# Side-chain replacements in a minibinder against anaerobic ribonucleoside-triphosphate reductase-activating protein

The target was the bacterial anaerobic ribonucleoside-triphosphate reductase-activating protein.

Target sequence: MPEKDKHGIVQPSPCEWSGAALSQGYVADYKPFNFVDGEGVRCSLYVSGCPFRCPGCYNRAAQSFKYGTPYTQELEEKILTDLAQPYVAGLSLLGGEPFLNTPILIPLAKRVRDTFGADKTIWVWSGYTHEQLLTDTPDKRELLDLCDVLVDGPFIESLYHHDLAFRGSKNQRIIHLRAK

Starting binder sequence: QTAEEAREEALKRALIEQLIELAEKGGRRYIDKEAYENAIASLRKHGLDRIADELEELYDRLMERLEQ

Structure prediction before any mutation:
């Protein structure tokens, strides 16, 4: 059974969870013009599935890998159309755990890079730390290498602070990734 | 109405609805002021001053109500 840390968060052993094993290809929500999930007006995609079980999680339903609706080609085309608008700064990947939905997010991120180059940024939120992602399953590194900004770390309720930009708790970091 | 005008109206409607939703859901939740300011700056940078003005007016009214 996965261990819980001192904050009651389910922490996996290295490589215990992978997108290939866990993703069901479901999304909890999509917001085409969102200003609270990263810098600028952004397209926010909320994927479903999060086994961390952080106490105080804002969206318990999105912890289920089958919550919401299937990710479809129609949705992907809509995302690309919305991203093409000049006032949209980029794509934000959130919801449950994006690094456990790599089967849908890697192809999407690749299309964003192929279509827009560096003109649209990709931000991703994760319950994993940056250090964990670098030493985990290869799909996590592949997705990470496609992103511009990582907001890492699980939500820790006792460290919540209302005025943190783009973060819920003080342990989380905004990390500008290299080579993108 | 042109396709561009329709997209701009859809953008305006989405941002207004998001701001209202955040204010209404946030009995314990703050609207991230830095995120809001960045969004306004982006709208003005791209020539969408009309939308930025409307969103600013709504933001000010909502913040006054939340400070009661």
């Amino acid at each position: 059974m996965p261990e819980k840390d001192k904050h009651g968060i389910v922490q996996p052993s290295p490589c215990e969870w992978s997108g290939a094993a866990l993703s069901q290809g479901y999304v909890a929500d999509y917001k085409p013009f969102n200003f609270v999930d990263g810098e600028g007006v952004r397209c926010s995609l909320y994927v479903s599935g999060c086994p961390f079980r952080c106490p105080g999680c804002y969206n318990r339903a999105a912890q289920s890998f089958k919550y919401g609706t299937p990710y479809t080609q129609e949705l992907e085309e809509k995302i690309l159309t919305d991203l093409a608008q000049p006032y949209v700064a980029g794509l934000s990947l959130l919801g449950g755990e994006p690094f456990l939905n790599t089967p849908i997010l890697i192809p999407l991120a690749k299309r964003v890079r192929d279509t827009f180059g560096a003109d649209k940024t990709i931000w991703v939120w994760s319950g994993y730390t940056h250090e964990q992602l670098l030493t985990d399953t290869p799909d996590k590194r592949e997705l990470l290498d496609l992103c511009d900004v990582l907001v890492d770390g699980p939500f820790i309720e006792s460290l919540y602070h209302h005025d943190l930009a783009f973060r819920g708790s003080k342990n989380q970091r905004i990390i500008h990734l290299r080579a993108k | 109405q042109t396709a561009e005008e329709a997209r701009e109206e859809a953008l305006k409607r989405a941002l207004i609805e998001q701001l209202i939703e955040l204010a209404e859901k946030g009995g314990r939740r703050y609207i991230d002021k830095e995120a809001y300011e960045n969004a306004i700056a982006s709208l003005r940078k791209h020539g969408l001053d009309r939308i930025a003005d409307e969103l600013e007016e709504l933001y000010d009214r909502l913040m006054e109500r939340l400070e009661q």

All structures and changes in binding were predicted by computation, and none was confirmed by measurement.

## Mutant 1

As a result of p.Leu11Ala/p.Arg28Lys, the binder lost predicted affinity. Its Leu11, in helix 1, had rested against target Phe33 and Tyr87, whereas its loop residue Arg28 had no stable partner. The mutant could not be placed reliably on the target. Shortening the leucine probably removed useful hydrophobic contact, although the replacements were not tested separately. The starting sequence remained the working design.

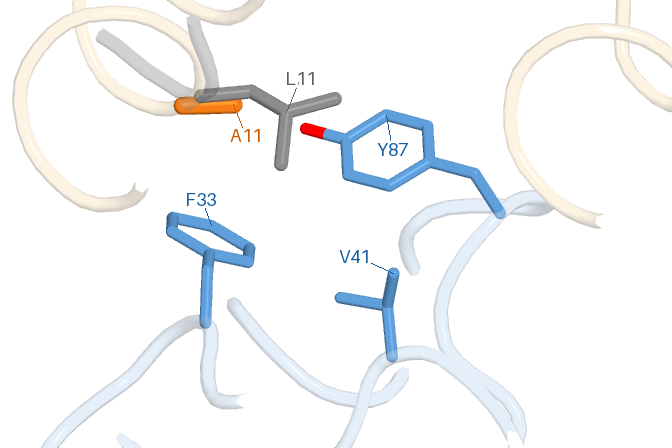
The binder's p.Leu11Ala replacement is shown with the old side chain in gray, the new one in orange, and target Phe33, Val41 and Tyr87 in blue. The close-ups each come from a single predicted structure, whose polar contacts are dashed; some don't hold up in repeat predictions, and the text doesn't count them.

## Mutant 2

Variant p.Gln18Tyr had far lower predicted affinity than the working design and was discarded. Binder Gln18, in helix 1, had lain against target Asn34 and Phe35, hydrogen bonding to the former and to the backbone of the latter. No dependable binding mode emerged with tyrosine, whose rigid ring presumably could not reproduce the bonds of the flexible amide.

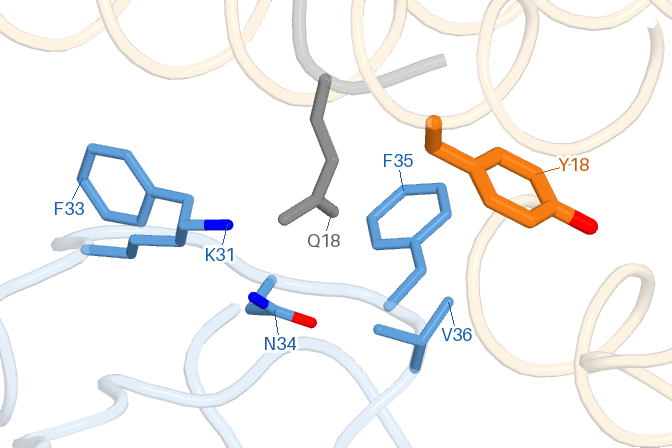
Replacement p.Gln18Tyr is shown with target Lys31, Asn34 and Phe35.

## Mutant 3

The verdict on p.Asp53Glu was essentially unchanged predicted binding. Neither acidic side chain made a lasting contact with the target from this position in helix 3, so the extra methylene group apparently mattered little. Asp53 was retained.

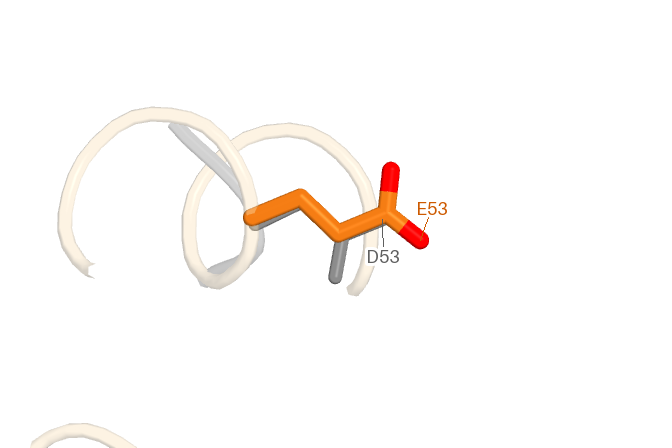
Replacement p.Asp53Glu is shown with no target residue near enough to draw.

## Mutant 4

With p.Gln18Trp/p.Leu22Ala, predicted affinity fell, and the pair was dropped. Both original helix 1 residues had touched target Phe35, and the mutant gave no trustworthy complex. Exchanging the hydrogen-bonding amide for a bulky indole, trimming the hydrophobic leucine, or both could have been responsible.

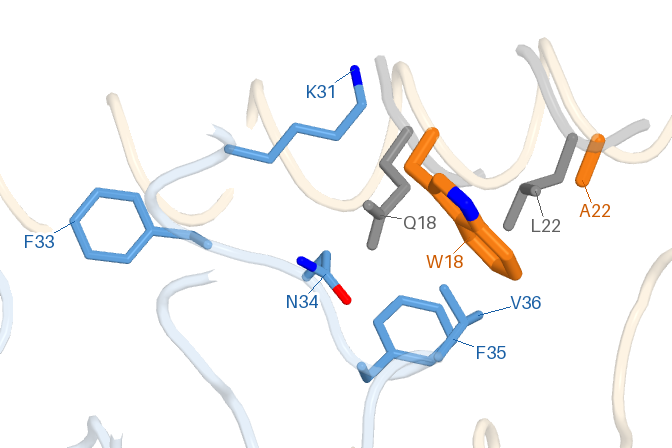
Replacements p.Gln18Trp/p.Leu22Ala appear beside target Asn34, Phe35 and Val36.

## Mutant 5

Variant p.Gln18Arg/p.Ser42Asp was predicted to bind more weakly than the working design and was not kept. Binder Gln18 had bonded to target Asn34 and Phe35, while Ser42, in helix 2, had grazed target Tyr87. The mutant's placement was uncertain, leaving it unclear whether the longer, positive arginine or the negative aspartate was poorly accommodated.

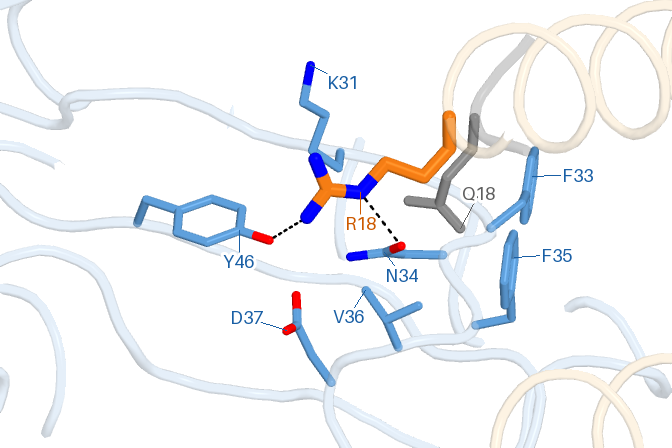
Replacement p.Gln18Arg appears with target residues including Lys31, Asn34, Phe35 and Asp37.

## Mutant 6

The computed verdict on p.Tyr30Ile/p.Glu34Arg was roughly unchanged binding. In the binder's loop, Ile30 gave up the contact that tyrosine had made with target His162. In helix 2, Arg34 settled against target Ala165, which glutamate had only brushed. These effects may have cancelled, or both may have been minor. Neither replacement was carried forward.

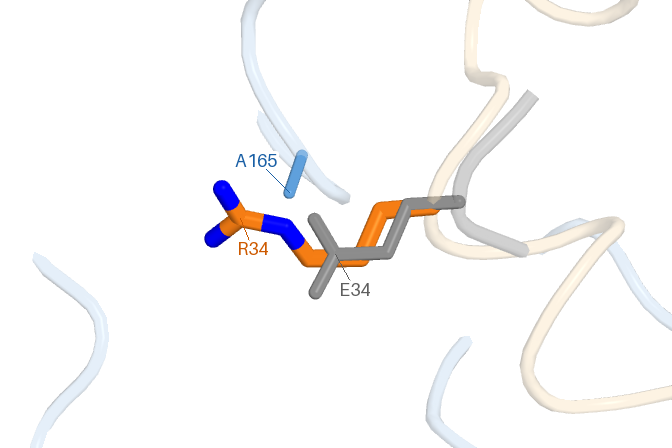
Replacement p.Glu34Arg is drawn beside target Ala165.

## Mutant 7

As a result of p.Asp32Asn, predicted affinity was gained. In the binder's loop, Asp32 had hydrogen bonded to the backbone of target Phe166. Asn32 instead bonded to the backbone of target Asp163 and Leu164 and lay against Ala165, which binder Glu34 now also contacted more fully.

Aspartate's carboxylate can only accept hydrogen bonds, whereas asparagine's similarly sized amide can also donate them to backbone carbonyls. That ability, perhaps with the removal of negative charge near target Asp163, plausibly suited this loop. The mutant became the working design.

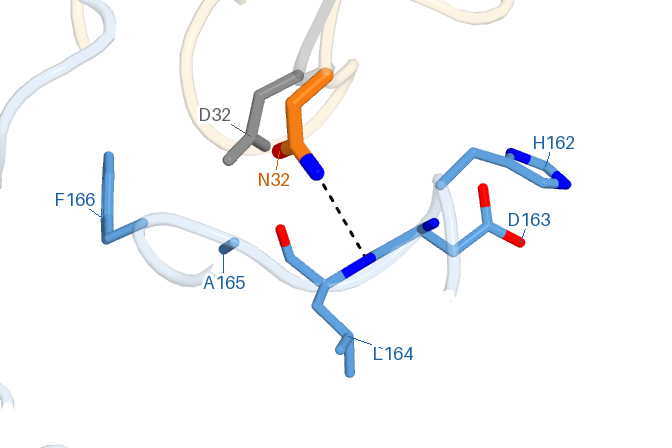
Replacement p.Asp32Asn is shown with the target loop from His162 to Phe166.

## Mutant 8

Variant p.Leu11Ile/p.His46Val/p.Leu48Thr had much lower predicted affinity than the working design and was set aside. All three original residues had contacted target Tyr87, and His46, in helix 2, had also hydrogen bonded to the backbone of target Pro86. No reliable complex was obtained. A valine side chain cannot make that bond, and threonine offers less hydrophobic surface than leucine at loop position 48, so several losses may have combined.

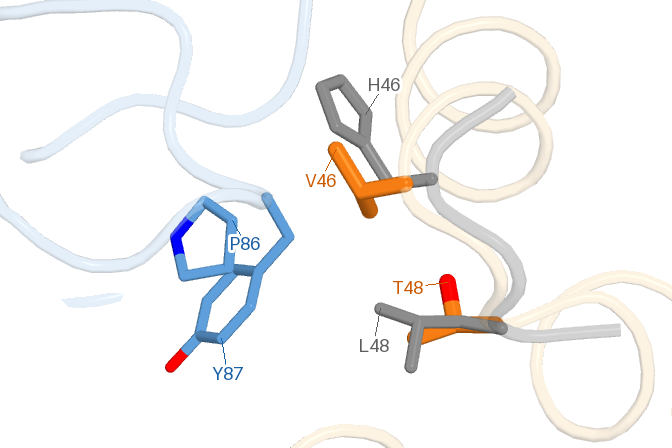
Replacements p.His46Val/p.Leu48Thr appear with target Pro86 and Tyr87.

## Mutant 9

The verdict on p.Leu11Ile/p.Ser42Asn was sharply reduced predicted binding, and the working design stood. Binder Leu11 had fitted against target Phe33 and Tyr87, with binder Ser42 lightly touching target Gly40, Val41 and Tyr87. The mutant had no convincing orientation. Isoleucine branches closer to the backbone and may have fitted the rings poorly, or asparagine may have crowded the serine's site.

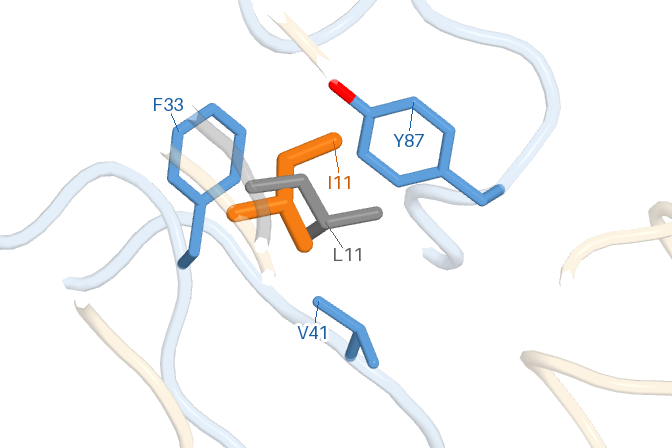
Replacement p.Leu11Ile is drawn with target Phe33, Val41 and Tyr87.

## Mutant 10

Following p.Arg7Leu, predicted affinity declined, so Arg7 stayed. This helix 1 arginine had hydrogen bonded to target Gln85, whereas leucine only skimmed target Gln85 and Tyr87. Further along, target Phe35 gained binder Leu15 and Leu19 as neighbors and lost Leu22. That rearrangement apparently did not make up for the missing polar interaction.

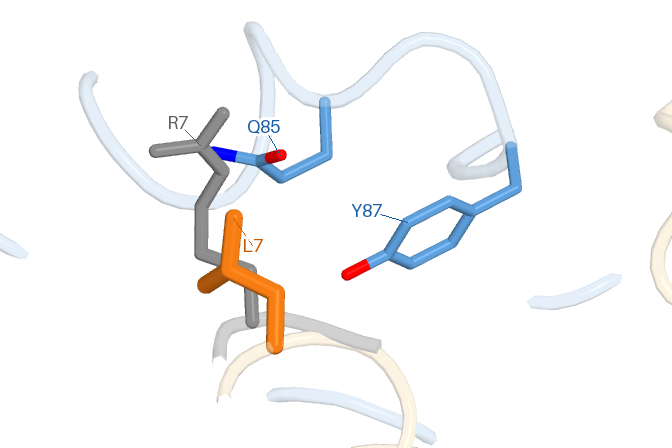
Replacement p.Arg7Leu is shown beside target Gln85 and Tyr87.

## Mutant 11

Variant p.Ala10Trp/p.Gln18Asp/p.Asn38Trp fell far below the working design in predicted affinity and was discarded. Binder Ala10 had just reached target Phe33, and binder Gln18 had bonded to target Asn34 and Phe35. In helix 2, Asn38 had contacted target Glu39 and bonded to the backbone of target Gly40. The new contacts could not be established. Two bulky tryptophans and a shortened, charged residue at position 18 offered several possible causes.

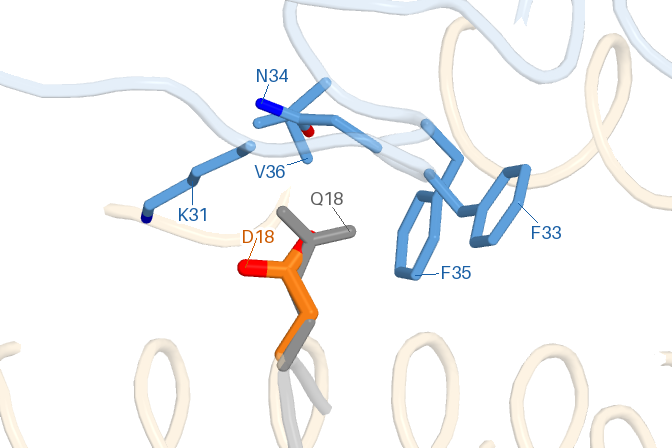
Replacement p.Gln18Asp appears with target Lys31, Asn34 and Phe35.

## Mutant 12

The verdict on p.Gln18Arg/p.Arg29Asp/p.Ala39Leu was improved predicted binding, and all three entered the working design. Binder Arg18 preserved the hydrogen bond to target Asn34 and the contact with Phe35, but lost the backbone bond and brought a like charge near target Lys31. The faint contact of binder loop residue 29 moved from target His162 to Tyr160. In helix 2, Leu39 met target Phe35 as alanine had, while His46 ceased to pack against target Pro86.

The larger leucine may have covered the phenylalanine ring better, but no replacement could be credited alone. Arg18 had also appeared in mutant 5, with the opposite outcome, so its sequence context evidently mattered.

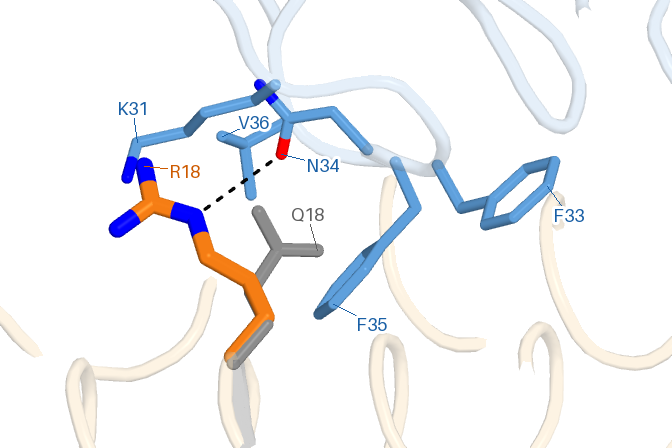
Replacement p.Gln18Arg is drawn with target Lys31, Asn34 and Phe35.

## Mutant 13

As a result of p.Ala10Thr/p.Leu19Met, predicted affinity rose, and both helix 1 replacements were adopted. Thr10, like alanine, hardly reached target Phe33, but Met19 lay against target Phe35, which leucine had only grazed. Binder Ile31 also joined that ring, binder Arg28 met target Tyr160, and a backbone hydrogen bond linked binder Arg7 with target Tyr87. Methionine's longer, flexible chain was a plausible contributor, although it was not tested alone.

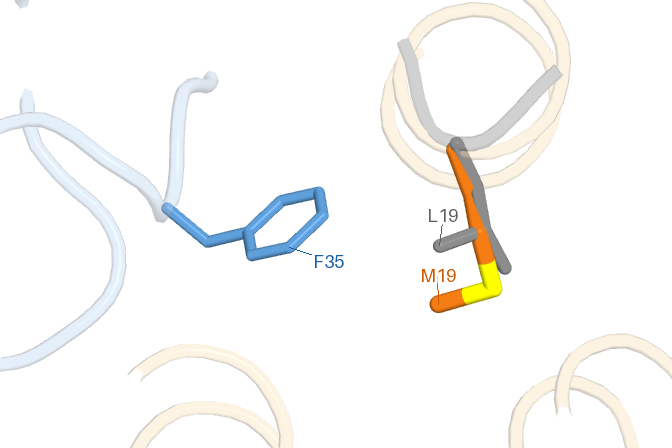
Replacement p.Leu19Met is shown beside target Phe35.

## Mutant 14

Variant p.Asp49Asn/p.Ile51Val/p.Leu58Phe had higher predicted affinity than the working design and succeeded it. None of these helix 3 positions engaged the target consistently, before or after. Elsewhere, binder Leu22 reached target Val36 and binder Asp29 reached target His162, while the recently gained Arg7 and Arg28 interactions disappeared. An adjustment of the binder's fold was possible, but the contacts did not explain the gain.

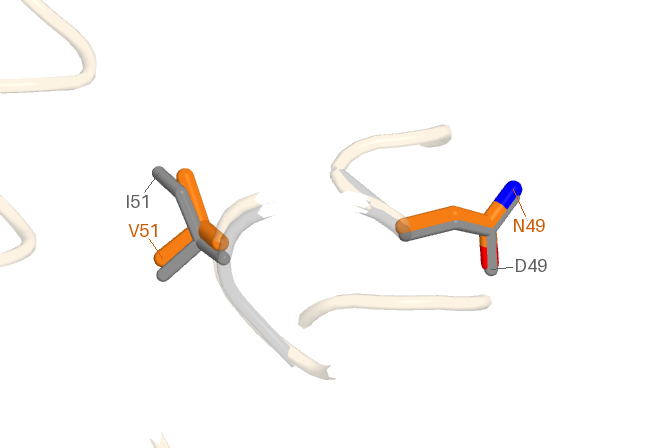
Replacements p.Asp49Asn/p.Ile51Val appear with no target residue within drawing range.

## Mutant 15

The verdict on p.Leu11Glu/p.Leu15Ala/p.Asp29Asn was greatly reduced predicted binding, and none was kept. The binder shifted on the target. Its Glu11 merely brushed target Pro32 and Phe33, giving up leucine's packing against Phe33 and Tyr87, and its Asn29 only skimmed target His162 and Leu164. Binder Ala14 left target Phe33, and binder Arg18 lost target Asn34 and Phe35.

Binder Ala15 still met target Phe33 and added Phe35, and binder Met19 gained target Val36. Placing a carboxylate in an aromatic patch was a likely cause of the loss, though the other replacements could have contributed.

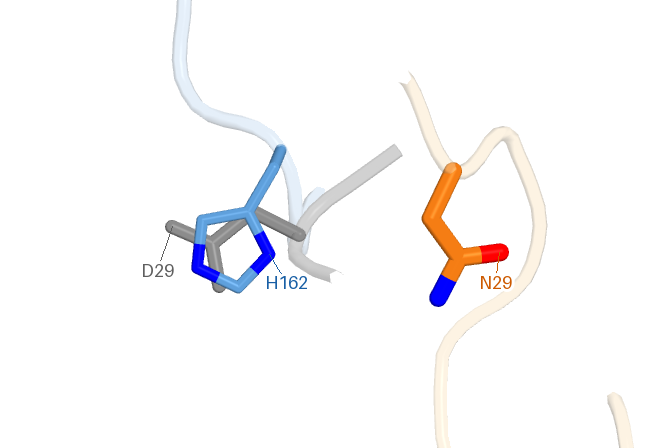
Replacement p.Asp29Asn is shown near target His162, with the old binder superimposed on the new pose.

## Mutant 16

With p.Arg18Tyr, much predicted affinity was lost, so Arg18 remained. Tyrosine contacted target Lys31, Asn34, Phe35 and Val36 and removed the pairing of like charges, but made no hydrogen bond to Asn34. Binder Leu22 and Ile31 lost target Val36 and Phe35, respectively, and binder Asn32 lost its bond to the backbone of target Leu164. Together with mutant 2, this suggested that a flexible hydrogen-bonding side chain served better here than aromatic bulk.

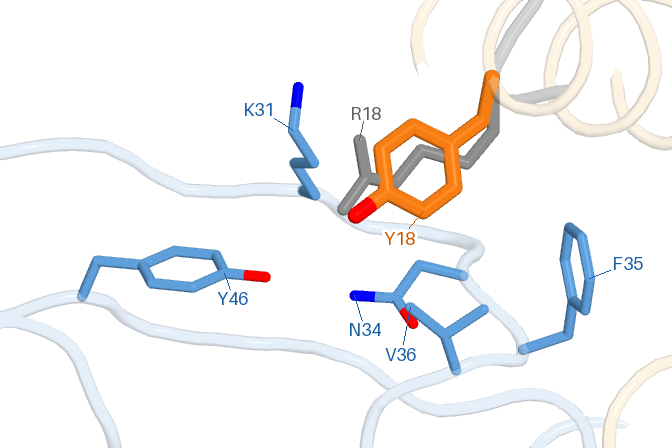
Replacement p.Arg18Tyr appears with target Lys31, Asn34, Phe35, Val36 and Tyr46.

## Mutant 17

Variant p.Ala14Gly/p.Ala35Leu had far lower predicted affinity than the working design and was rejected. Without alanine's methyl group, Gly14 scarcely reached target Phe33, and it may also have destabilized helix 1. In helix 2, Leu35 kept alanine's contacts with target Val36 and Phe166. Although binder Thr10 gained target Phe33, binder Ile31 lost target Phe35, and binder Asn32 lost its bonds to the backbone of target His162 and Leu164. Leucine's bulk may have displaced the binder's loop, but the two effects were not separated.

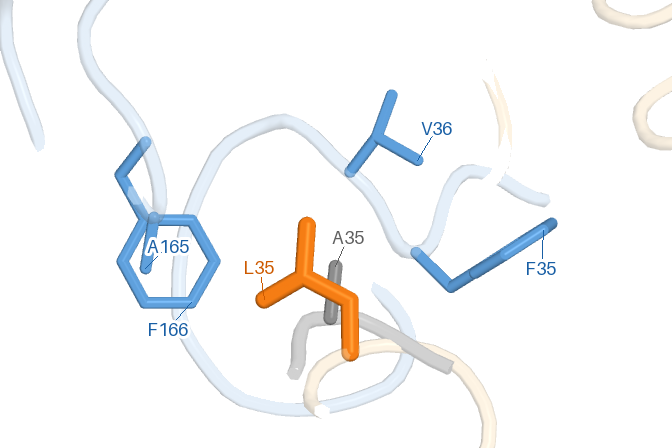
Replacement p.Ala35Leu is drawn with target Phe35, Val36, Ala165 and Phe166.

## The final design and the target's preferences

Mutant 14 was the best design overall, combining its own replacements with those of mutants 7, 12 and 13. Its interface was modelled with confidence, and its predicted binding was far better than that of the starting binder.

Final binder sequence: QTAEEAREETLKRALIERMIELAEKGGRDYINKEAYENLIASLRKHGLNRVADELEEFYDRLMERLEQ

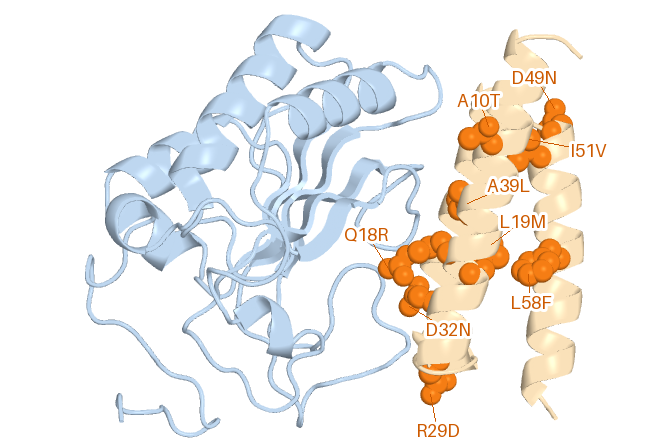
The whole final complex shows the target in pale blue and the binder in pale orange, with side chains that differ from the start as orange spheres.

The predictions favored hydrophobic cover for the aromatic residues in the target's loops. Binder Leu11, Ala14 and Leu15 covered target Phe33, while binder Met19, Leu22, Ile31 and Leu39 surrounded target Phe35. Binder Leu11, His46 and Leu48 met target Tyr87, and the small binder Ala35 sat against target Val36 and Phe166.

Around these patches, the predictions favored hydrogen-bonding side chains: asparagine at binder position 32 for the target backbone from His162 to Leu164, and glutamine or, in a suitable context, arginine at 18 for target Asn34. Arginine also outperformed leucine at 7. Binder Asn38 and His46 bonded to the backbone of target Gly40 and Pro86, respectively, and binder Glu21 formed a salt bridge with target Lys31.

The clearest replacement to avoid was tyrosine at binder position 18. On the less direct evidence of combined replacements, the predictions also disfavored replacing Leu11, even with isoleucine, altering Ser42, His46 or Leu48, and putting glycine at 14 or leucine at 35.